The surface we are covering belongs to a diadenosine tetraphosphate hydrolase from Bacillaceae. It is made of two helical stretches and a short loop, with basic side chains flanking a hydrophobic patch, and an 87-residue minibinder lays its beta strands across it. Every structure and outcome you will see is computed, and none has been measured.

Here is the target: MESSLSNNKRGIAVVCNICEKHRNNEHILYEDNHWIVSMGPYESQVQGYIYLEPKRHIENWTEFNEDELLEMGKLIKKVESTIKRILDIDRLYVVTISEAVRHIHLHLIPREVGGEVRGLSLIEKATQQKASNMEMTMREFKSYENKIVLFLSD

And here is the starting binder: NDEPVDLELSIEIKREADGRTVYFVDIFVGEEVTTFPLISDDRSVPLGRTSVTIRLPRSEAEAIKARLIAAVIAVGRARGMEIYRKD

Co-folded model of the target and the binder:
Amino acid sequence: MESSLSNNKRGIAVVCNICEKHRNNEHILYEDNHWIVSMGPYESQVQGYIYLEPKRHIENWTEFNEDELLEMGKLIKKVESTIKRILDIDRLYVVTISEAVRHIHLHLIPREVGGEVRGLSLIEKATQQKASNMEMTMREFKSYENKIVLFLSD
Amino acid sequence: NDEPVDLELSIEIKREADGRTVYFVDIFVGEEVTTFPLISDDRSVPLGRTSVTIRLPRSEAEAIKARLIAAVIAVGRARGMEIYRKD
């Protein structure tokens, strides 16, 4: 069952969860000409976890055009600046994997000042949704989402 | 049915990197949240978080929420604050 592949069978488009999410305007925090910023899942229990997703369905780094590459760096900086206005973070991890969902995307994973879970363990927590308890409530998650949206539009 | 819900006003006051003060105002009605960041040049306000919760019938909570939003905006404008709001 391959829901993440695009144009694999003689030009017939396959369902891509990210493309579909973009088409349906789901979880979008901000967008520019080439990129969409979307919220990471509540179930990860990593506050400030954000995805950067190109609008174009591409699966390899070599497929990026020049504008996409230039905007990516500026957008990472903008997102970090925004997160820092809301959370006290010491690091922003930027990770690309894109195995289960082949549409290339970046995981932006903030590590809070004083956070005990860090490095590879924090990346695993974010990307594998392994939280054993739900310290962050859905209300807090939505509040954070609202703040990000409002500040990214600035 | 006019089921009881929690109405909560929460204000977190933080310092921005540029030295300005940000007020994160959240108004909750049950699981729904309305958020207003306001920014002020006033640096004398103590930092921290304060909240008040009242349980009311939903219709009354929604009416009070509307008045709280208006009051926050009015105070922000009167104090020359920069107000972040979705229409």
């Amino acid at each position: 069952m391959e829901s993440s592949l695009s144009n694999n069978k003689r030009g017939i488009a396959v369902v891509c969860n990210i493309c579909e999410k973009h088409r349906n305007n789901e979880h979008i925090l901000y967008e520019d000409n080439h990129w969409i910023v979307s919220m990471g899942p509540y179930e990860s229990q990593v506050q400030g976890y954000i995805y950067l997703e190109p609008k174009r369905h591409i699966e390899n780094w070599t497929e990026f055009n020049e504008d996409e590459l230039l905007e990516m760096g500026k957008l990472i900086k903008k997102v970090e600046s925004t997160i820092k206005r809301i959370l006290d973070i010491d690091r922003l991890y930027v990770v690309t994997i894109s195995e289960a969902v082949r549409h290339i995307h970046l995981h932006l994973i903030p590590r809070e000042v004083g956070g005990e879970v860090r490095g590879l363990s924090l990346i695993e927590k974010a990307t594998q949704q392994k939280a054993s308890n739900m310290e962050m409530t859905m209300r807090e998650f939505k509040s954070y989402e609202n703040k990000i949206v409002l500040f990214l539009s600035d | 049915n006019d089921e009881p819900v929690d109405l909560e006003l929460s204000i977190e006051i933080k310092r921005e990197a540029d030295g300005r003060t940000v007020y994160f105002v959240d108004i909750f009605v049950g699981e729904e949240v309305t958020t207003f960041p306001l920014i002020s040049d006033d640096r004398s306000v103590p930092l921290g978080r304060t909240s008040v919760t009242i349980r009311l019938p939903r219709s009354e909570a929604e009416a009070i929420k509307a008045r709280l939003i208006a009051a926050v905006i009015a105070v922000g404008r009167a104090r020359g604050m920069e107000i972040y709001r979705k229409d």

We compare each mutant with the reference, meaning the best design so far.

## Mutant 1: strands 1 and 3

The prediction places K14R/V33P above the starting design. Binder Lys14 hydrogen-bonds to the backbone of target Ile86. Arginine bonds to the backbone of target Arg85 instead, packs against Ile86 and Leu87, and forms a salt bridge with Asp88. Binder Pro33 keeps valine's contacts and adds a backbone hydrogen bond to target Asn146. Either change could be responsible, and both enter the reference.

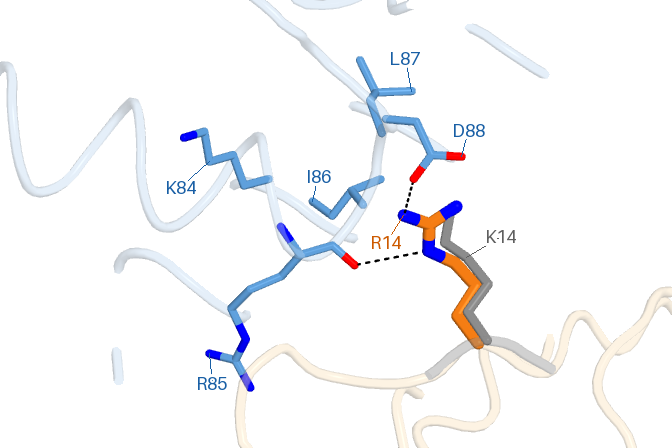
K14R beside target Arg85, Ile86 and Asp88, with the old side chain gray, the new one orange and target residues blue. These views use one predicted model apiece and draw its polar contacts as dashes; only those that persist from model to model count as bonds in the text.

## Mutant 2: position 8

For E8W, the model gives impaired binding. The binder trades a salt bridge with target Arg139 for packing against Arg139 and Glu140. Neighboring contacts rearrange, so perhaps the large indole is awkward here.

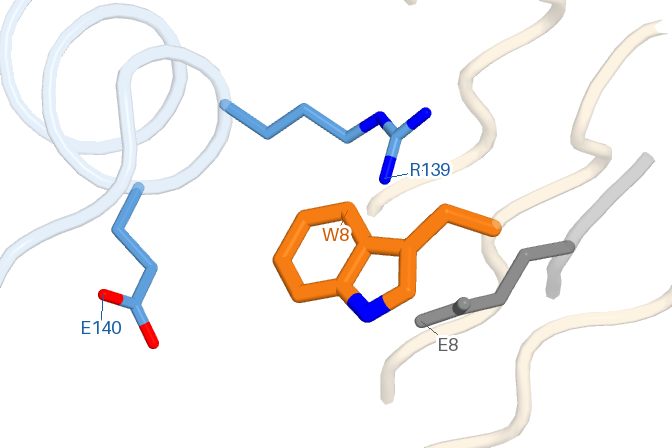
E8W beside target Arg139 and Glu140.

## Mutant 3: strands 1 and 5

R14K/Y84L may well bind less tightly than the reference, by prediction. Binder Lys14 still pairs with target Asp88 but lacks arginine's packing. Binder Leu84 gives up tyrosine's contact with target Leu150 and its hydrogen bond to Asp154. We cannot separate these losses.

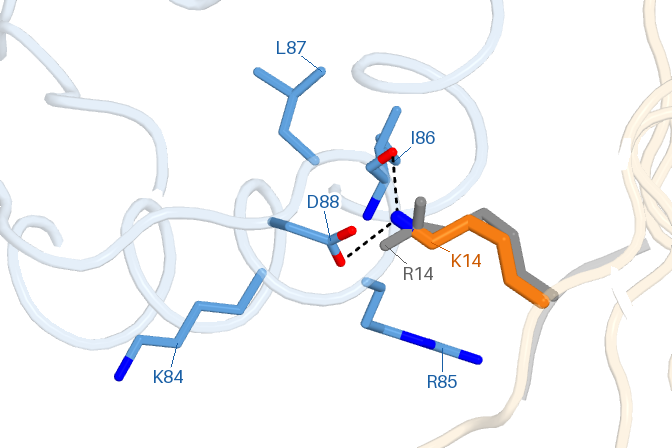
R14K near target Arg85, Ile86 and Asp88.

## Mutant 4: three charged positions

E8D/R14K/E32L seems to hurt modelled binding. The binder's shorter Asp8 hardly reaches target Arg139, its Lys14 no longer pairs with target Asp88, and its Leu32 touches target Lys142 without a charge to offer. Losing these salt bridges together plausibly adds up.

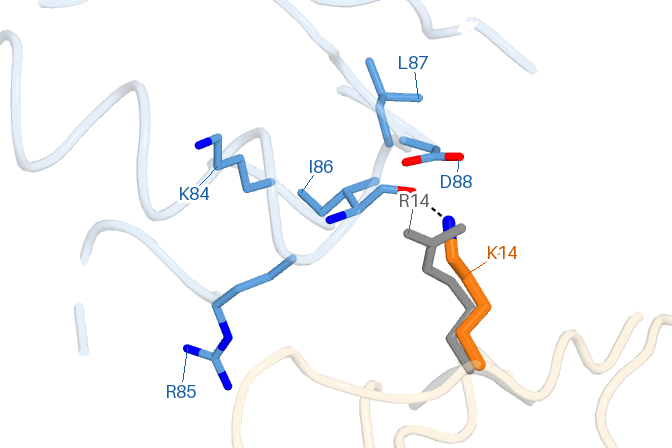
R14K with target residues Lys84 through Asp88.

## Mutant 5: strand 2 and its loop

V22Y/F24D/G30Q lands far below the reference in the prediction, and the model cannot place it reliably. In the reference, binder Phe24 rests against target Ile86, Lys147 and Phe151. Putting a carboxylate in that greasy spot is my main suspect, although the binder's bulkier Tyr22, or Gln30 replacing a loop glycine, could contribute.

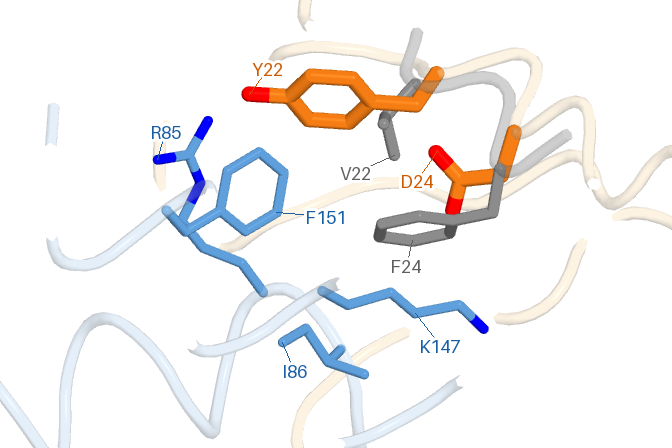
F24D and V22Y, laid onto the earlier design's pose, near target Ile86, Lys147 and Phe151.

## Mutant 6: positions 14 and 86

With R14L/K86W, computed binding is severely impaired. Binder Leu14 can form neither arginine's hydrogen bond nor its salt bridge, and only grazes the target. Binder Trp86 finds target Ser153, but binder Phe24 loses target Ile86, suggesting a disturbance that reaches the hydrophobic patch.

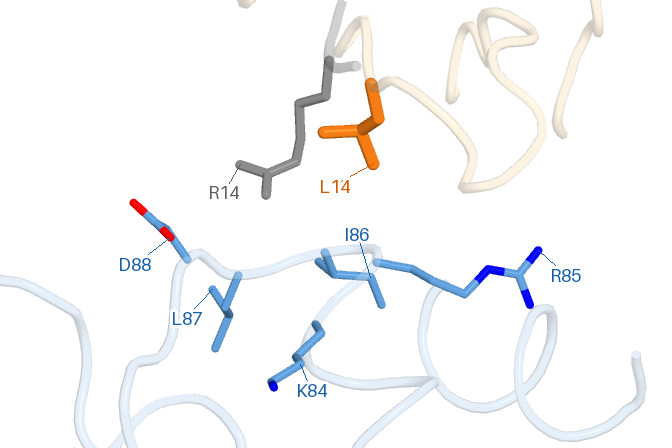
R14L near target Arg85, Ile86 and Asp88.

## Mutant 7: an amide at position 8

Taken alone, E8Q is predicted to bind about as tightly as the reference, which we keep. The salt bridge to target Arg139 disappears, and binder Asp6 forms one instead. Position 8 apparently needs no charge. Asp6 also steps in with E8W, so that substitution cannot explain why the two differ.

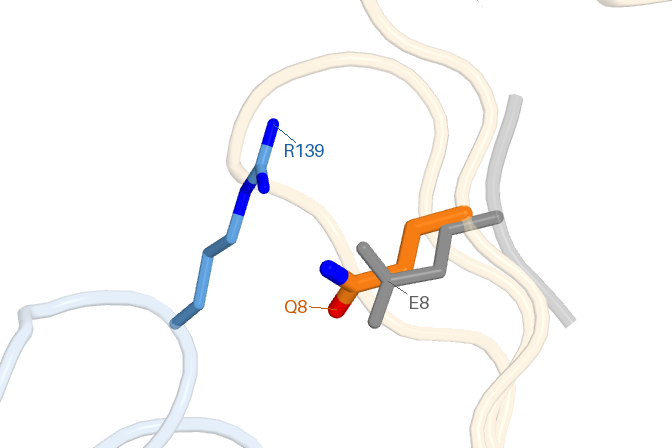
E8Q beside target Arg139.

## Mutant 8: the middle of the sheet

D26Q/F28W/T35Y appears to hurt predicted binding badly, leaving no trustworthy pose. In the reference, binder Asp26 hydrogen-bonds to target Ser143, binder Phe28 lies against target Arg139, and binder Thr35 hydrogen-bonds to target Asn146. All three grow, and there may simply be no room against the helix.

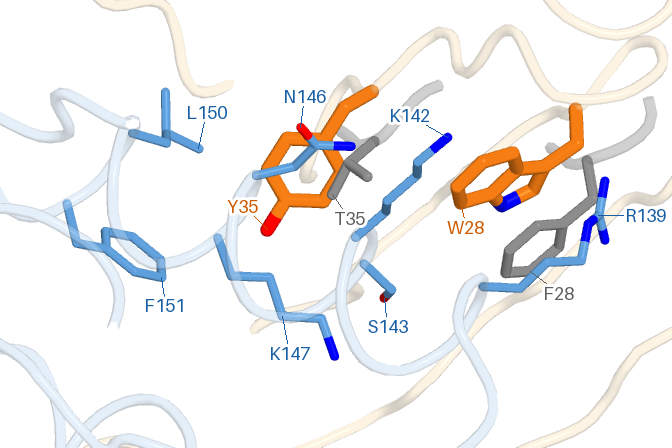
T35Y and F28W with target Arg139, Ser143, Asn146 and Lys147.

## Mutant 9: position 37

The model ranks P37I above the reference. Binder Ile37 retains proline's contacts with target Leu150 and Phe151 and also reaches Lys147, while binder Lys86 settles against target Leu150. Some contacts at binder positions 14 and 33 fade. A branched hydrophobe probably fills this patch better, and it also suits a strand. We carry it forward.

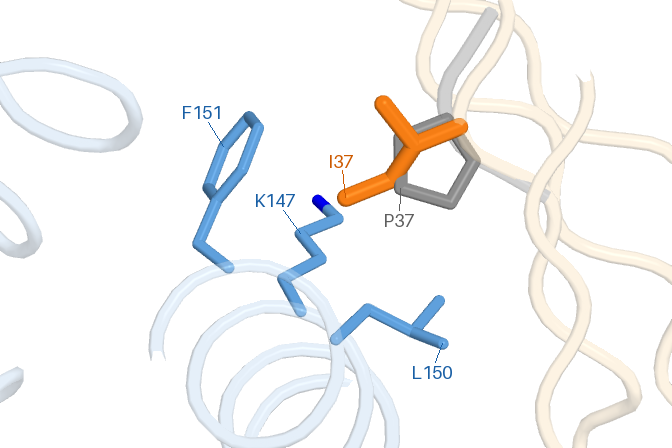
P37I against target Lys147, Leu150 and Phe151.

## Mutant 10: position 37 and the C-terminus

For I37W/K86I/D87G, we get much weaker predicted binding. Binder Trp37 loses target Lys147, binder Ile86 loses target Leu150, and binder Gly87 makes no lasting contact. The salt bridges from binder Arg14 and Glu16 also break, hinting that the whole sheet shifts.

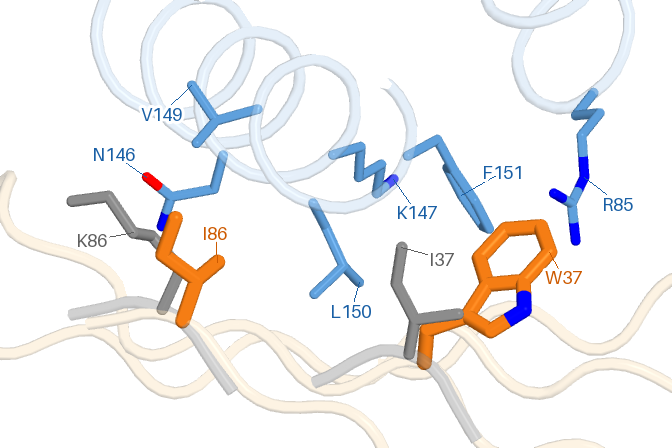
K86I and I37W around target Asn146, Val149, Leu150 and Phe151.

## Mutant 11: two changes on strand 1

E8F/R14K is expected to bind about as tightly as the reference, which stands. Binder Phe8 packs on target Arg139 without a salt bridge, and binder Lys14 bonds to the backbone of target Ile86 but misses Asp88. The contacts do not explain the tie, but lysine at 14 is evidently tolerable in some settings.

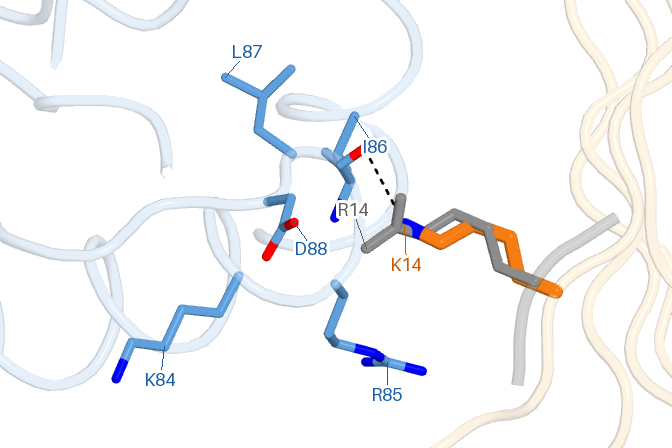
R14K beside target Arg85, Ile86 and Asp88.

## Mutant 12: positions 8, 31 and 84

E8T/E31D/Y84L seems to help modelled binding, and all three changes join the reference. Binder Thr8 hydrogen-bonds to target Arg139 in place of the salt bridge. Binder Asp31 stays on Arg139 but leaves target Met138. Binder Leu84 holds target Leu150, which is all tyrosine does at this stage. Nothing here clearly accounts for the gain, and since Y84L also appears in the weaker mutant 3, its own effect is uncertain.

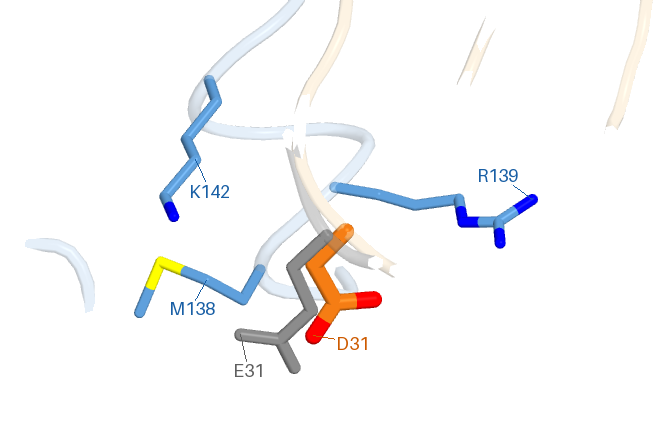
E31D near target Met138, Arg139 and Lys142.

## Mutant 13: position 16

The prediction puts E16D level with the reference, so we keep glutamate. Binder Asp16 preserves the salt bridge with target Arg85 and packs against it. Either acid appears able to reach.

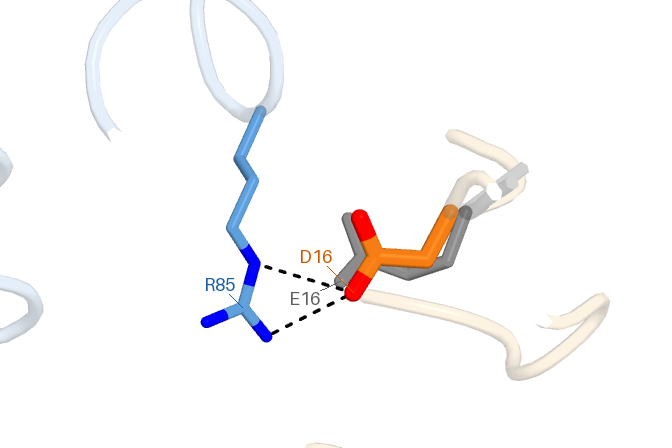
E16D beside target Arg85.

## Mutant 14: two amides

For T8Q/E32N, computed binding is essentially unaltered, as is our reference. Binder Gln8 only brushes target Arg139, and binder Asn32 lets go of target Lys142. Binder Asp6 again pairs with Arg139, which may compensate.

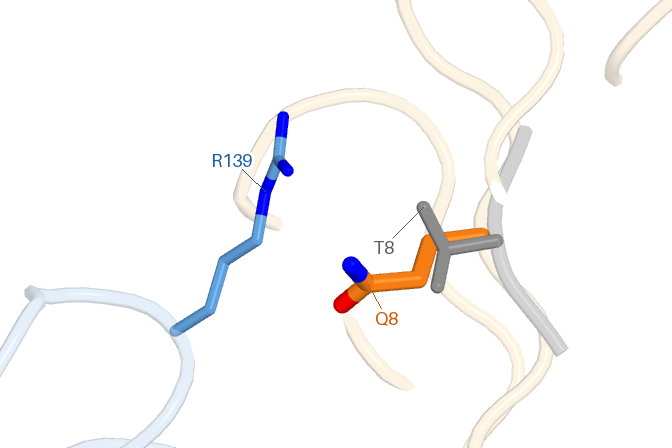
T8Q beside target Arg139.

## Mutant 15: strand 3

P33Q/T35S is predicted to bind far less tightly than the reference. Binder Ser35 keeps the hydrogen bond to target Asn146, but binder Gln33 loses proline's snug contact with target Lys142, and binder residues 28, 31 and 32 shed contacts too. Proline's rigidity or threonine's branching may hold this strand in shape.

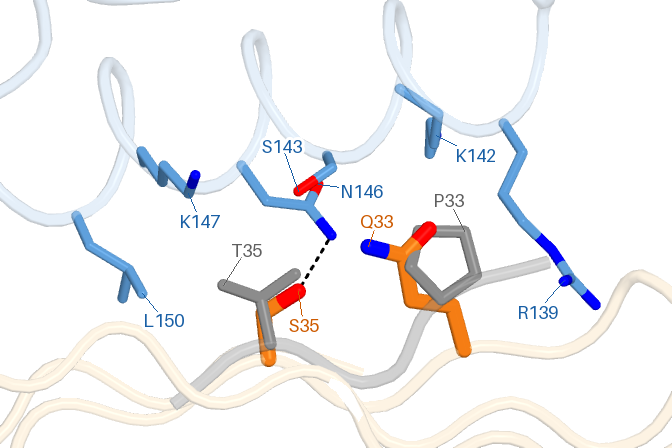
T35S and P33Q along target Lys142, Ser143 and Asn146.

## What this surface asks for

Our best design is mutant 12, carrying E8T/K14R/E31D/V33P/P37I/Y84L. It is predicted to be far better than the start, with a confidently modelled interface.

Its sequence is: NDEPVDLTLSIEIRREADGRTVYFVDIFVGDEPTTFILISDDRSVPLGRTSVTIRLPRSEAEAIKARLIAAVIAVGRARGMEILRKD

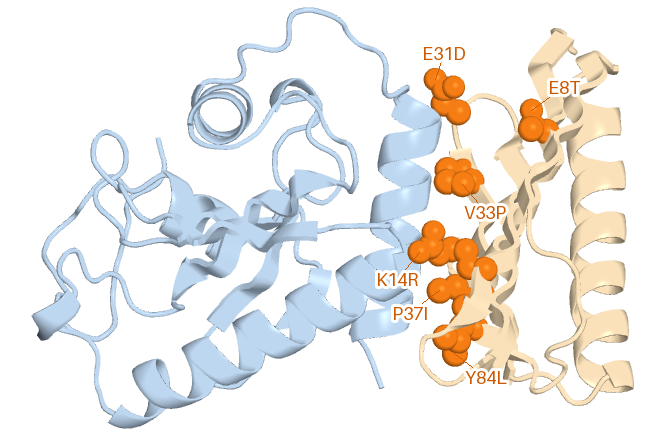
The final complex, with the target pale blue, the binder pale orange and side chains that differ from the start as orange spheres.

The predictions favor hydrophobic cover for target Ile86, Leu150 and Phe151, supplied by binder Phe24, Ile37 and Leu84, with the chain of binder Lys86 alongside. Isoleucine at 37 is the only gain traced to a single change. Along the target helix from Arg139 to Asn146, they favor keeping binder Asp26, Phe28, Pro33 and Thr35, a close-fitting set that pairs packing with short hydrogen-bonding side chains.

At the edges, they lean toward arginine at binder position 14, facing target Asp88, and accept either acid at 16, facing target Arg85. Binder positions 8 and 32 can do without a charge, though tryptophan at 8 is disfavored. The largest predicted losses all come from combined changes, so treat them as cautions: avoid charge at binder position 24, leucine at 14, glutamine at 33 with serine at 35, and bulky aromatics at 28, 35, 37 or 86.